# Changing a minibinder against a PglD N-terminal domain-containing protein

The target is the PglD N-terminal domain-containing protein from Intestinibaculum porci.

Target sequence: MQNMNLLIIGMGGHGYVCQEVAKHMHIFNKINFIDDHNEKALGTMQDLKQLRTNYDTIHVSIGNNTLRDELYKKAKELGYTCINLIDPSSYVSESAKLGEGVLIEPNAIVNANTVIGDGTIISVGTIIDHNAVIENYCHINAGAICKAGSHVQAYTKVDAGEVIKGY

Starting minibinder: MRIIVVFTLYRDRRGRRRVRVNAFYLKPNGAAHLRKFDFALEDLEREVERIFGGDDESMRSLREFLAAVRQ

This is the structural model for those sequences.
Amino acid sequence: MQNMNLLIIGMGGHGYVCQEVAKHMHIFNKINFIDDHNEKALGTMQDLKQLRTNYDTIHVSIGNNTLRDELYKKAKELGYTCINLIDPSSYVSESAKLGEGVLIEPNAIVNANTVIGDGTIISVGTIIDHNAVIENYCHINAGAICKAGSHVQAYTKVDAGEVIKGY
Amino acid sequence: MRIIVVFTLYRDRRGRRRVRVNAFYLKPNGAAHLRKFDFALEDLEREVERIFGGDDESMRSLREFLAAVRQ
């Protein structure tokens, strides 16, 4: 039983990662791409207004943090819900607070009393330990560790495997 | 808040039927959260009713799932 139709903005490598997470969730009836430069996409950004009649939700798969923020703002202006994509293989604590437009990729861990801001990407195999705060539009890359009580400022890219100090 | 509950049937190492339950809690703004459960198939109806009994959409999904499994 599928109840929602999803548009993923960006049909590149990261777009297919988002598509795979969305498929694993099994909550979407249709999943299609929007891309201004890939003719295989369903349409372009200019089509979003018309597509609103058939699509309710958007996830922006663009890696550049500030561009991702801008595209989410445009989507919200057109009435789309900026939905989180959370891979079922991840662990997300019940006490974690998540913003909108968050991506949590496979095998990520988001531990107790964390805050994950709007539009933040939590990549494969990362660990966001308890009480860490990840502000809006961050990209925490593959296998990184944000130690307990760490604070990552908005629009930060944390490199793959990097360890961010906490308390 | 809207809850979407997804059921996946599988067999454990002893061949007993189990069900993985993924519950997606969706706020109107698109913020979503996930709760995960795992029950023996014979306990599923009781456990889902205990946790989600006040949510009509979840209970319909349970009934549809059980009907499909029992065929």

All the structures and binding outcomes here are computed, and none has been measured.

## Tyrosine in place of Ala31

With tyrosine at binder position 31, the predicted effect is strongly negative. The alanine, on the third strand, only grazes the target's Cys82, Asn84, Leu98, Gly99 and Glu100. The variant has no reliable pose, perhaps because the ring fits poorly there.

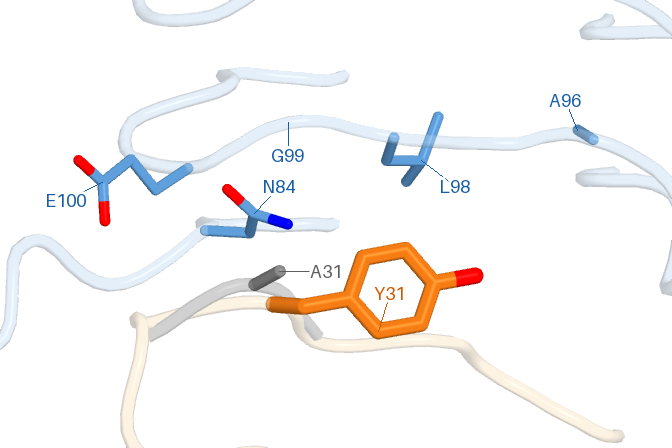
Tyrosine in place of Ala31 near target Asn84 and Leu98 to Glu100, with the old side chain gray, the new one orange and target residues blue. The close-ups each come from a single predicted structure, whose polar contacts are dashed; the text counts only contacts that most of the models share.

## Phenylalanine in place of Arg35

Phenylalanine at position 35 has a sharply negative predicted effect. The arginine, also on the third strand, lies against the target's Glu94 and forms a salt bridge with it. An uncharged ring cannot do that, which may be why no dependable complex emerges.

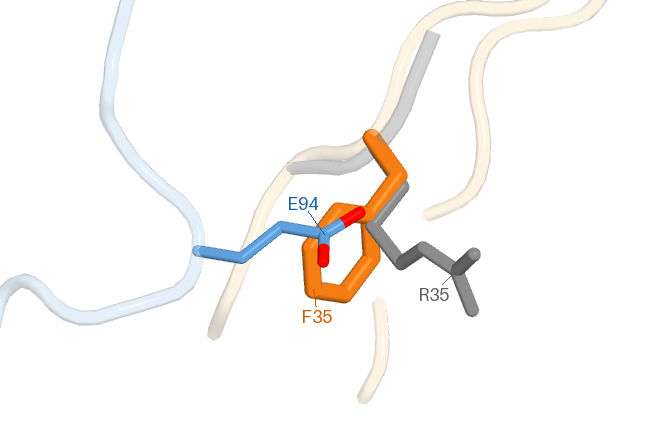
Phenylalanine in place of Arg35, overlaid on the earlier pose beside target Glu94.

## Isoleucine in place of Val6

The predicted effect of isoleucine here is very negative. Val6, on the first strand, rests against the target's His26. Adding just one carbon leaves the binder's placement uncertain, suggesting little room to spare.

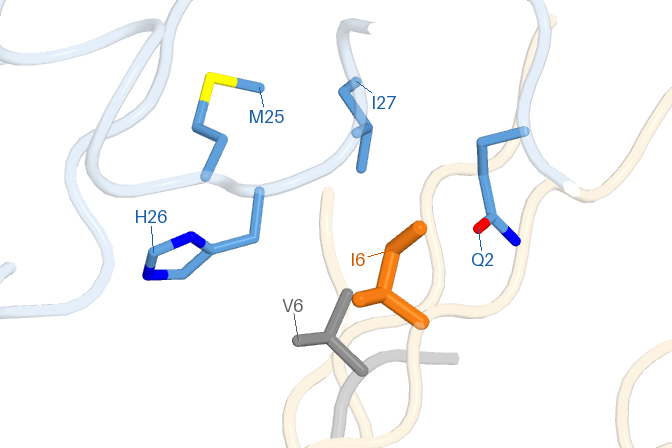
Isoleucine in place of Val6, with target Met25, His26 and Ile27.

## Tyrosine in place of Glu64

Tyrosine in the binder's second helix gives a strongly negative predicted effect. Glu64 merely brushes the target's Met1, too little contact to explain why the variant lacks a convincing pose.

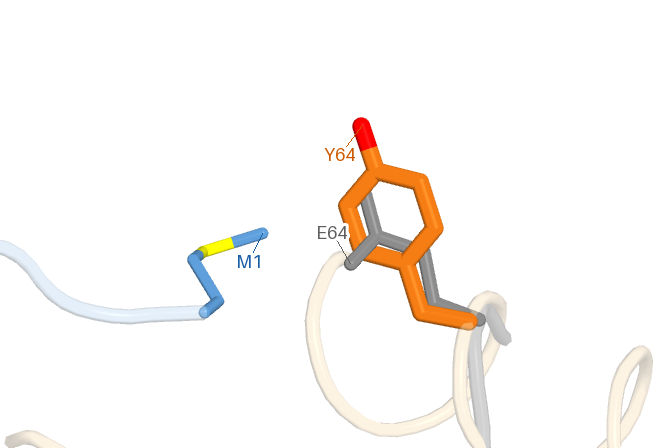
Tyrosine in place of Glu64, overlaid on the earlier pose near target Met1.

## Serine in place of Asn22

For serine at position 22, the predicted effect is heavily negative. The asparagine, on the second strand, hardly reaches the target's Pro88, yet the shorter side chain leaves the complex uncertain. The contacts offer no clear reason.

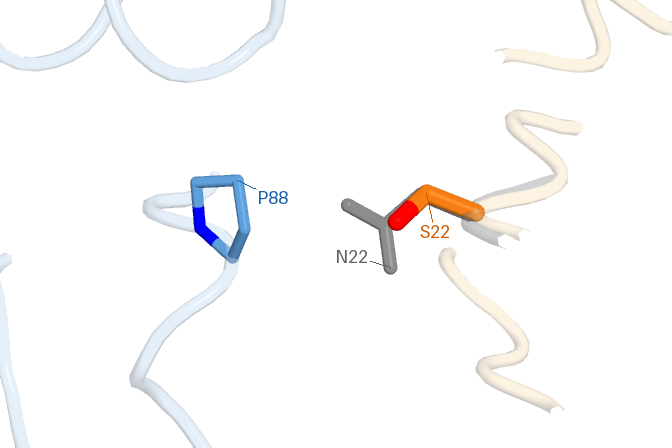
Serine in place of Asn22, overlaid on the earlier pose near target Pro88.

## Tyrosine in place of Arg2

This change to the first strand has a large negative predicted effect. Arg2 only skims the target's Asn3 and Met4. Tyrosine removes a charge and yields no trustworthy pose, though such faint contacts do not reveal why.

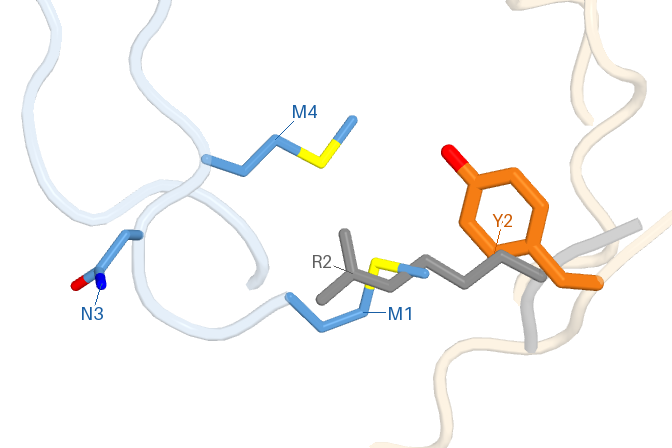
Tyrosine in place of Arg2, with target Met1, Asn3 and Met4.

## Valine in place of His33

Valine at position 33 is negative in its predicted effect. From the third strand, His33 sits against the target's Val92, Glu94 and Leu98 and hydrogen-bonds to the backbone of Ser93 and Ala96. Valine just grazes target Ile86, and its lack of a polar side chain to serve that backbone probably matters.

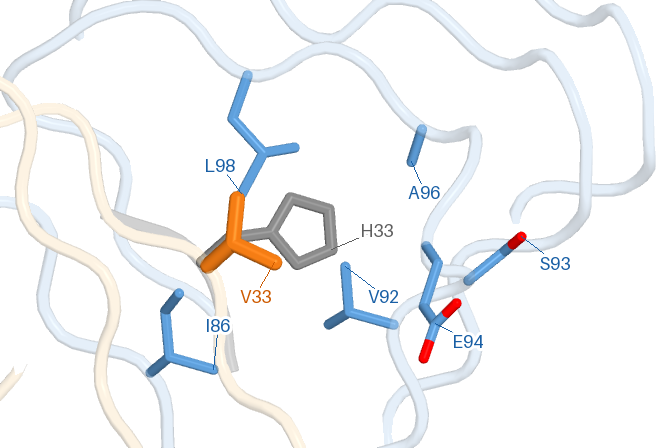
Valine in place of His33, with target Ile86, Val92 to Glu94, Ala96 and Leu98.

## Serine in place of Asn29

With serine in this binder loop, the predicted effect is positive. Both residues make only glancing contact with the target's Thr81, Cys82 and Glu100, so the contacts leave the gain unexplained. This variant replaces the starting design as the running best.

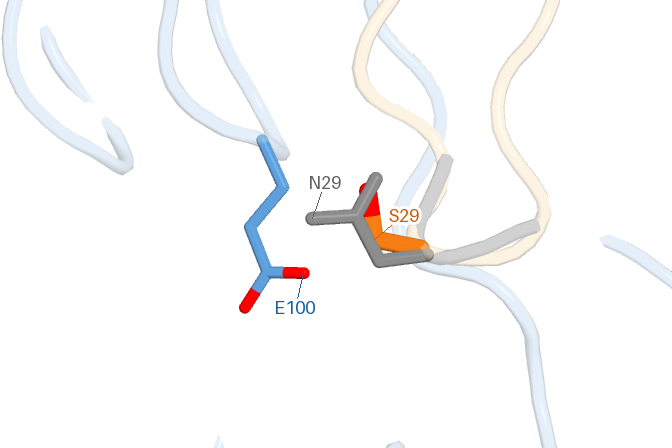
Serine in place of Asn29, near target Glu100.

## Histidine in place of Glu57

Histidine at position 57 has a strongly negative predicted effect. Glu57, in the second helix, leans on the target's Gln2, whereas histidine only brushes Met1. The binder's His33 also loses its contact with target Val92 and its hydrogen bond to Ala96, so the disturbance seems to spread across the interface.

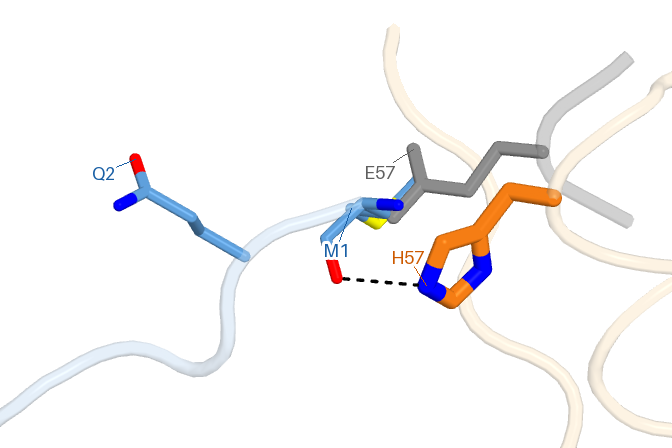
Histidine in place of Glu57, with target Met1 and Gln2.

## Isoleucine in place of Gly30

The predicted effect of isoleucine at position 30 is severely negative. Gly30, on the third strand, forms a backbone-to-backbone hydrogen bond with the target's Asn84. The variant finds no reliable placement, plausibly because a branched side chain crowds this close approach or restricts the backbone's shape.

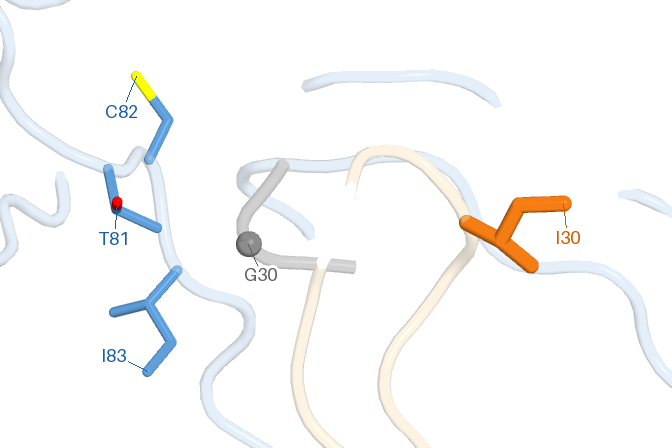
Isoleucine in place of Gly30, overlaid on the earlier pose near target Thr81, Cys82 and Ile83.

## Glycine in place of Ala31

Glycine here produces a large negative predicted effect. Ala31 lightly touches the target's Asn84, Leu98, Gly99 and Glu100, and without its methyl group the pose is uncertain. Bulk alone cannot explain this position's sensitivity; glycine may make the strand too flexible.

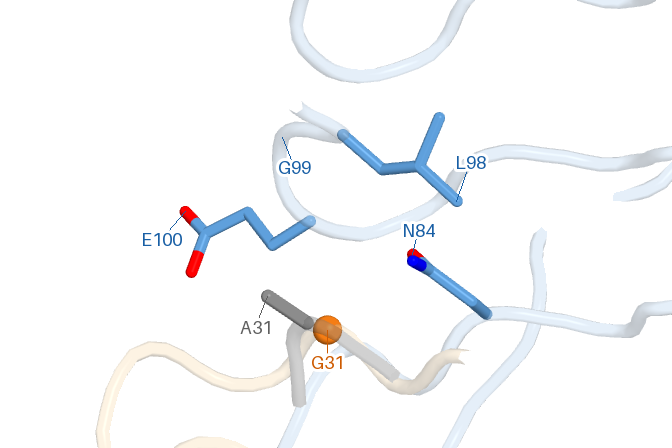
Glycine in place of Ala31, overlaid on the earlier pose near target Asn84 and Leu98 to Glu100.

## Glutamate in place of Ala31

For glutamate, the predicted effect is also strongly negative. It replaces alanine's light contacts with an acidic group near the target's Glu100, and no credible pose results. Repulsion could contribute, but the uncharged replacements suggest a broader preference for alanine's size and shape.

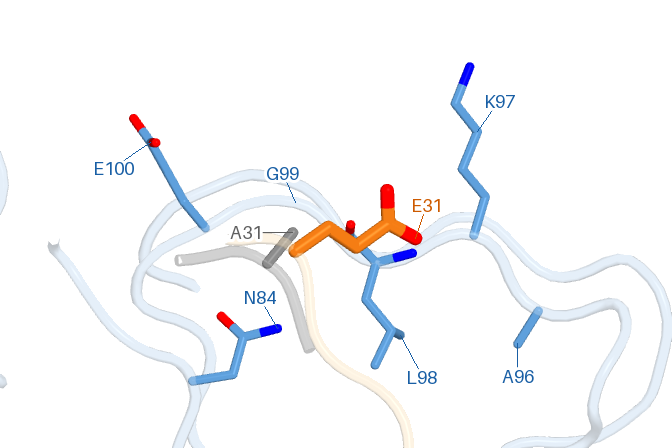
Glutamate in place of Ala31, overlaid on the earlier pose near target Asn84 and Ala96 to Glu100.

## Phenylalanine in place of Arg35, alongside Ser29

On the running best, which now carries Ser29, this change has a very negative predicted effect. The salt bridge to target Glu94 disappears and the binder sits differently, with Phe35 against the target's Met4, Thr81 and Ile83. Arginine appears to help fix the original orientation.

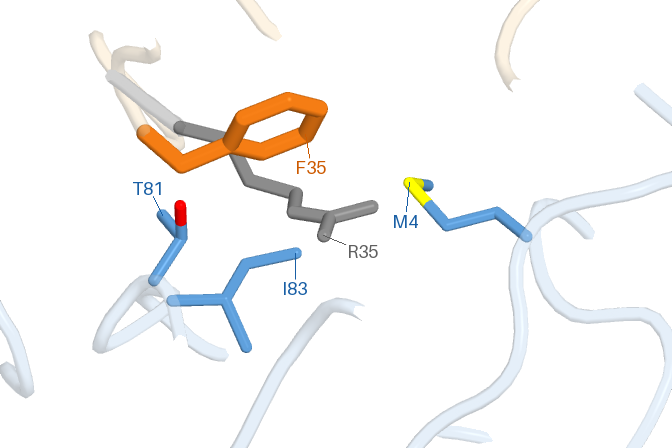
Phenylalanine in place of Arg35, with the earlier binder overlaid on the variant's pose near target Met4, Thr81 and Ile83.

## Asparagine in place of His33

Asparagine at position 33 brings a positive predicted effect. It gives up histidine's packing against the target's Val92, Glu94 and Leu98 but keeps the hydrogen bond to the Ala96 backbone, while binder Ala31 settles against target Gly99. Taken with the valine variant, this suggests that hydrogen bonding matters more here than bulk. Asn33 joins Ser29 in the running best.

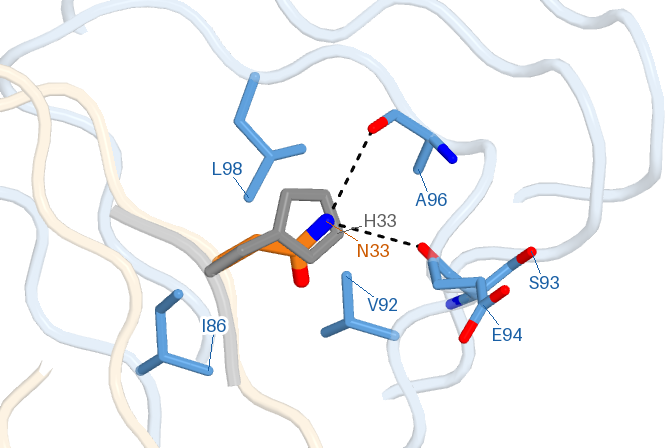
Asparagine in place of His33, with target Val92 to Glu94, Ala96 and Leu98.

## Methionine in place of Ala32

The predicted effect of methionine on the third strand is positive. Ala32 touches only the target's Asn84, through packing and a backbone hydrogen bond. Methionine keeps both and also reaches target Met25, Ile83 and Ile86, while binder Leu26 gains contact with Ile83. The long, flexible side chain likely fills hydrophobic space that alanine leaves empty, and it is carried forward.

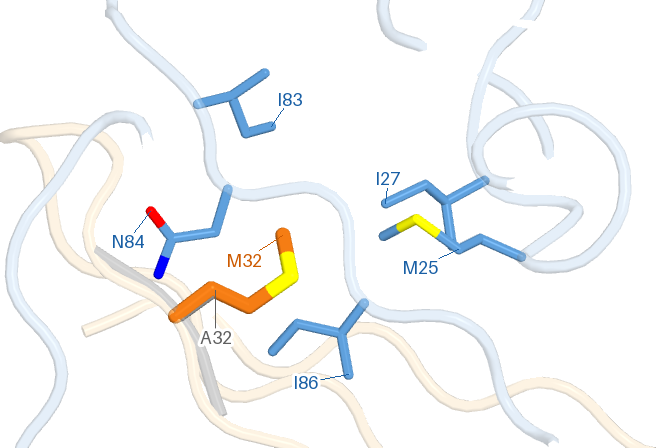
Methionine in place of Ala32, with target Met25, Ile27, Ile83, Asn84 and Ile86.

## Asparagine in place of Phe24

Asparagine at position 24 has a strongly negative predicted effect. Phe24, on the second strand, presses against the target's Met25 and Ile27. A small polar amide is probably a poor substitute on these greasy side chains, and the pose becomes unreliable.

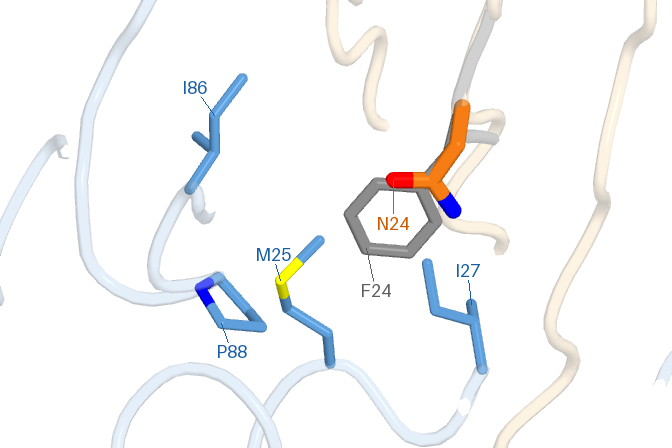
Asparagine in place of Phe24, with target Met25, Ile27, Ile86 and Pro88.

## Glutamate in place of Ala68

With glutamate at position 68, the predicted effect is roughly neutral. Neither residue makes lasting contact with the target from this spot in the second helix. The running best keeps alanine.

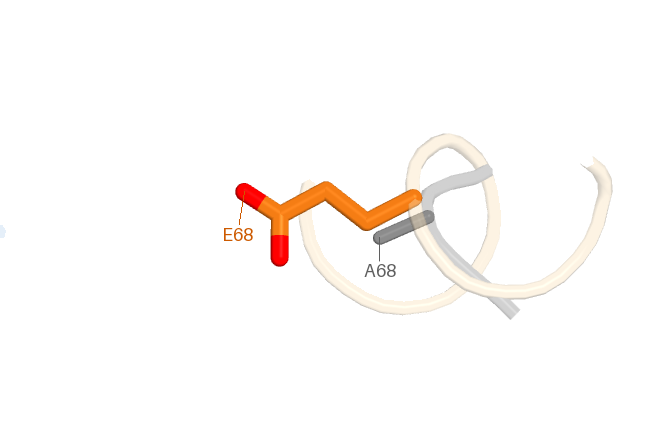
Glutamate in place of Ala68, with no target residue close enough to draw.

## Isoleucine in place of Phe24

For isoleucine at position 24, the predicted effect is sharply negative. It is hydrophobic like the phenylalanine that covers target Met25 and Ile27, yet gives no dependable pose. Together with the asparagine variant, this points to a need for the ring's size or flat shape.

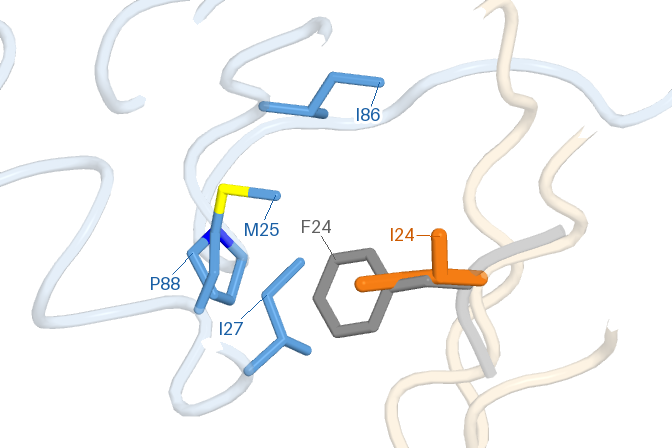
Isoleucine in place of Phe24, with target Met25, Ile27, Ile86 and Pro88.

## Arginine in place of Ala31

Arginine at position 31 gives a negative predicted effect. It keeps alanine's contact with the target's Gly99 and adds packing against Glu100, though without a salt bridge. The extra contact does not explain the setback, but alanine again seems the better fit.

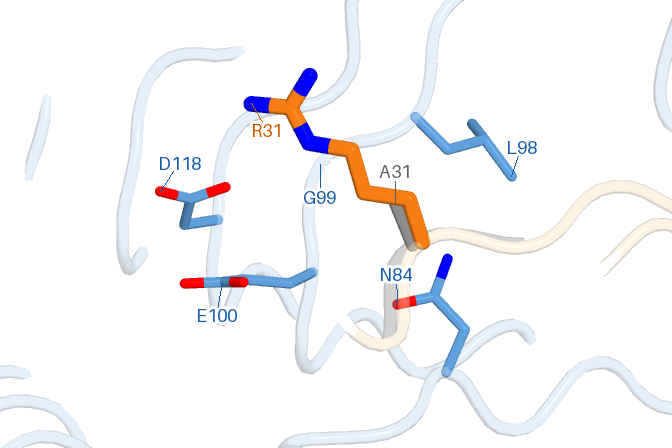
Arginine in place of Ala31, with target Asn84, Leu98 to Glu100 and Asp118.

## What this target wants from a binder

The best design overall carries serine in place of Asn29, methionine in place of Ala32 and asparagine in place of His33. It is predicted to do far better than the start, and its modelled interface is confident.

Final minibinder: MRIIVVFTLYRDRRGRRRVRVNAFYLKPSGAMNLRKFDFALEDLEREVERIFGGDDESMRSLREFLAAVRQ

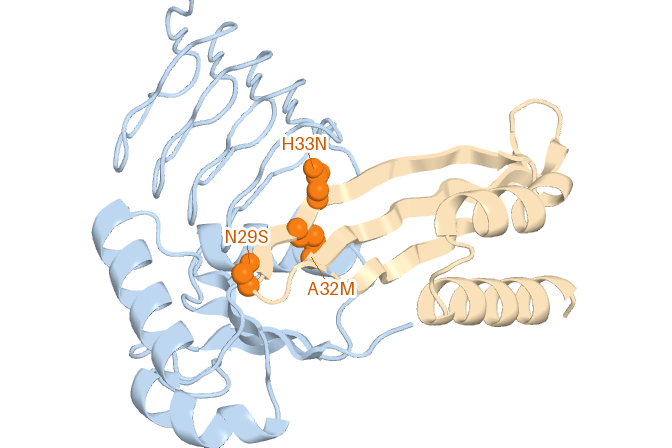
The whole final complex, with the target pale blue, the binder pale orange and the changed side chains as orange spheres.

The predictions favor an interface built around the binder's third strand. Gly30 and Met32 make backbone hydrogen bonds with target Asn84, and compact Ala31 rests on target Gly99. Position 32 benefits from a long hydrophobic side chain reaching target Met25, Ile83 and Ile86. Position 33 suits a hydrogen-bonding one, with asparagine meeting the backbone of target Ser93 and Ala96 in the final model. Position 35 favors a positive charge opposite target Glu94.

On the first two strands, the predictions favor aromatic Phe24 over target Met25 and Ile27, and small Val6 against target His26. Binder Ile4, Leu26 and Leu34 add hydrophobic packing, and Lys36 hydrogen-bonds to the backbone of target Pro88 and Ser90, though none of these four is varied here.

The predictions argue against bulk at binder position 30, any of the tested replacements for Ala31, a nonpolar residue at 33 or 35, and even modest swaps at 6 and 24. They also favor keeping binder Arg2, Asn22, Glu57 and Glu64, a reminder that a residue at the fringe of the interface is not necessarily free to change.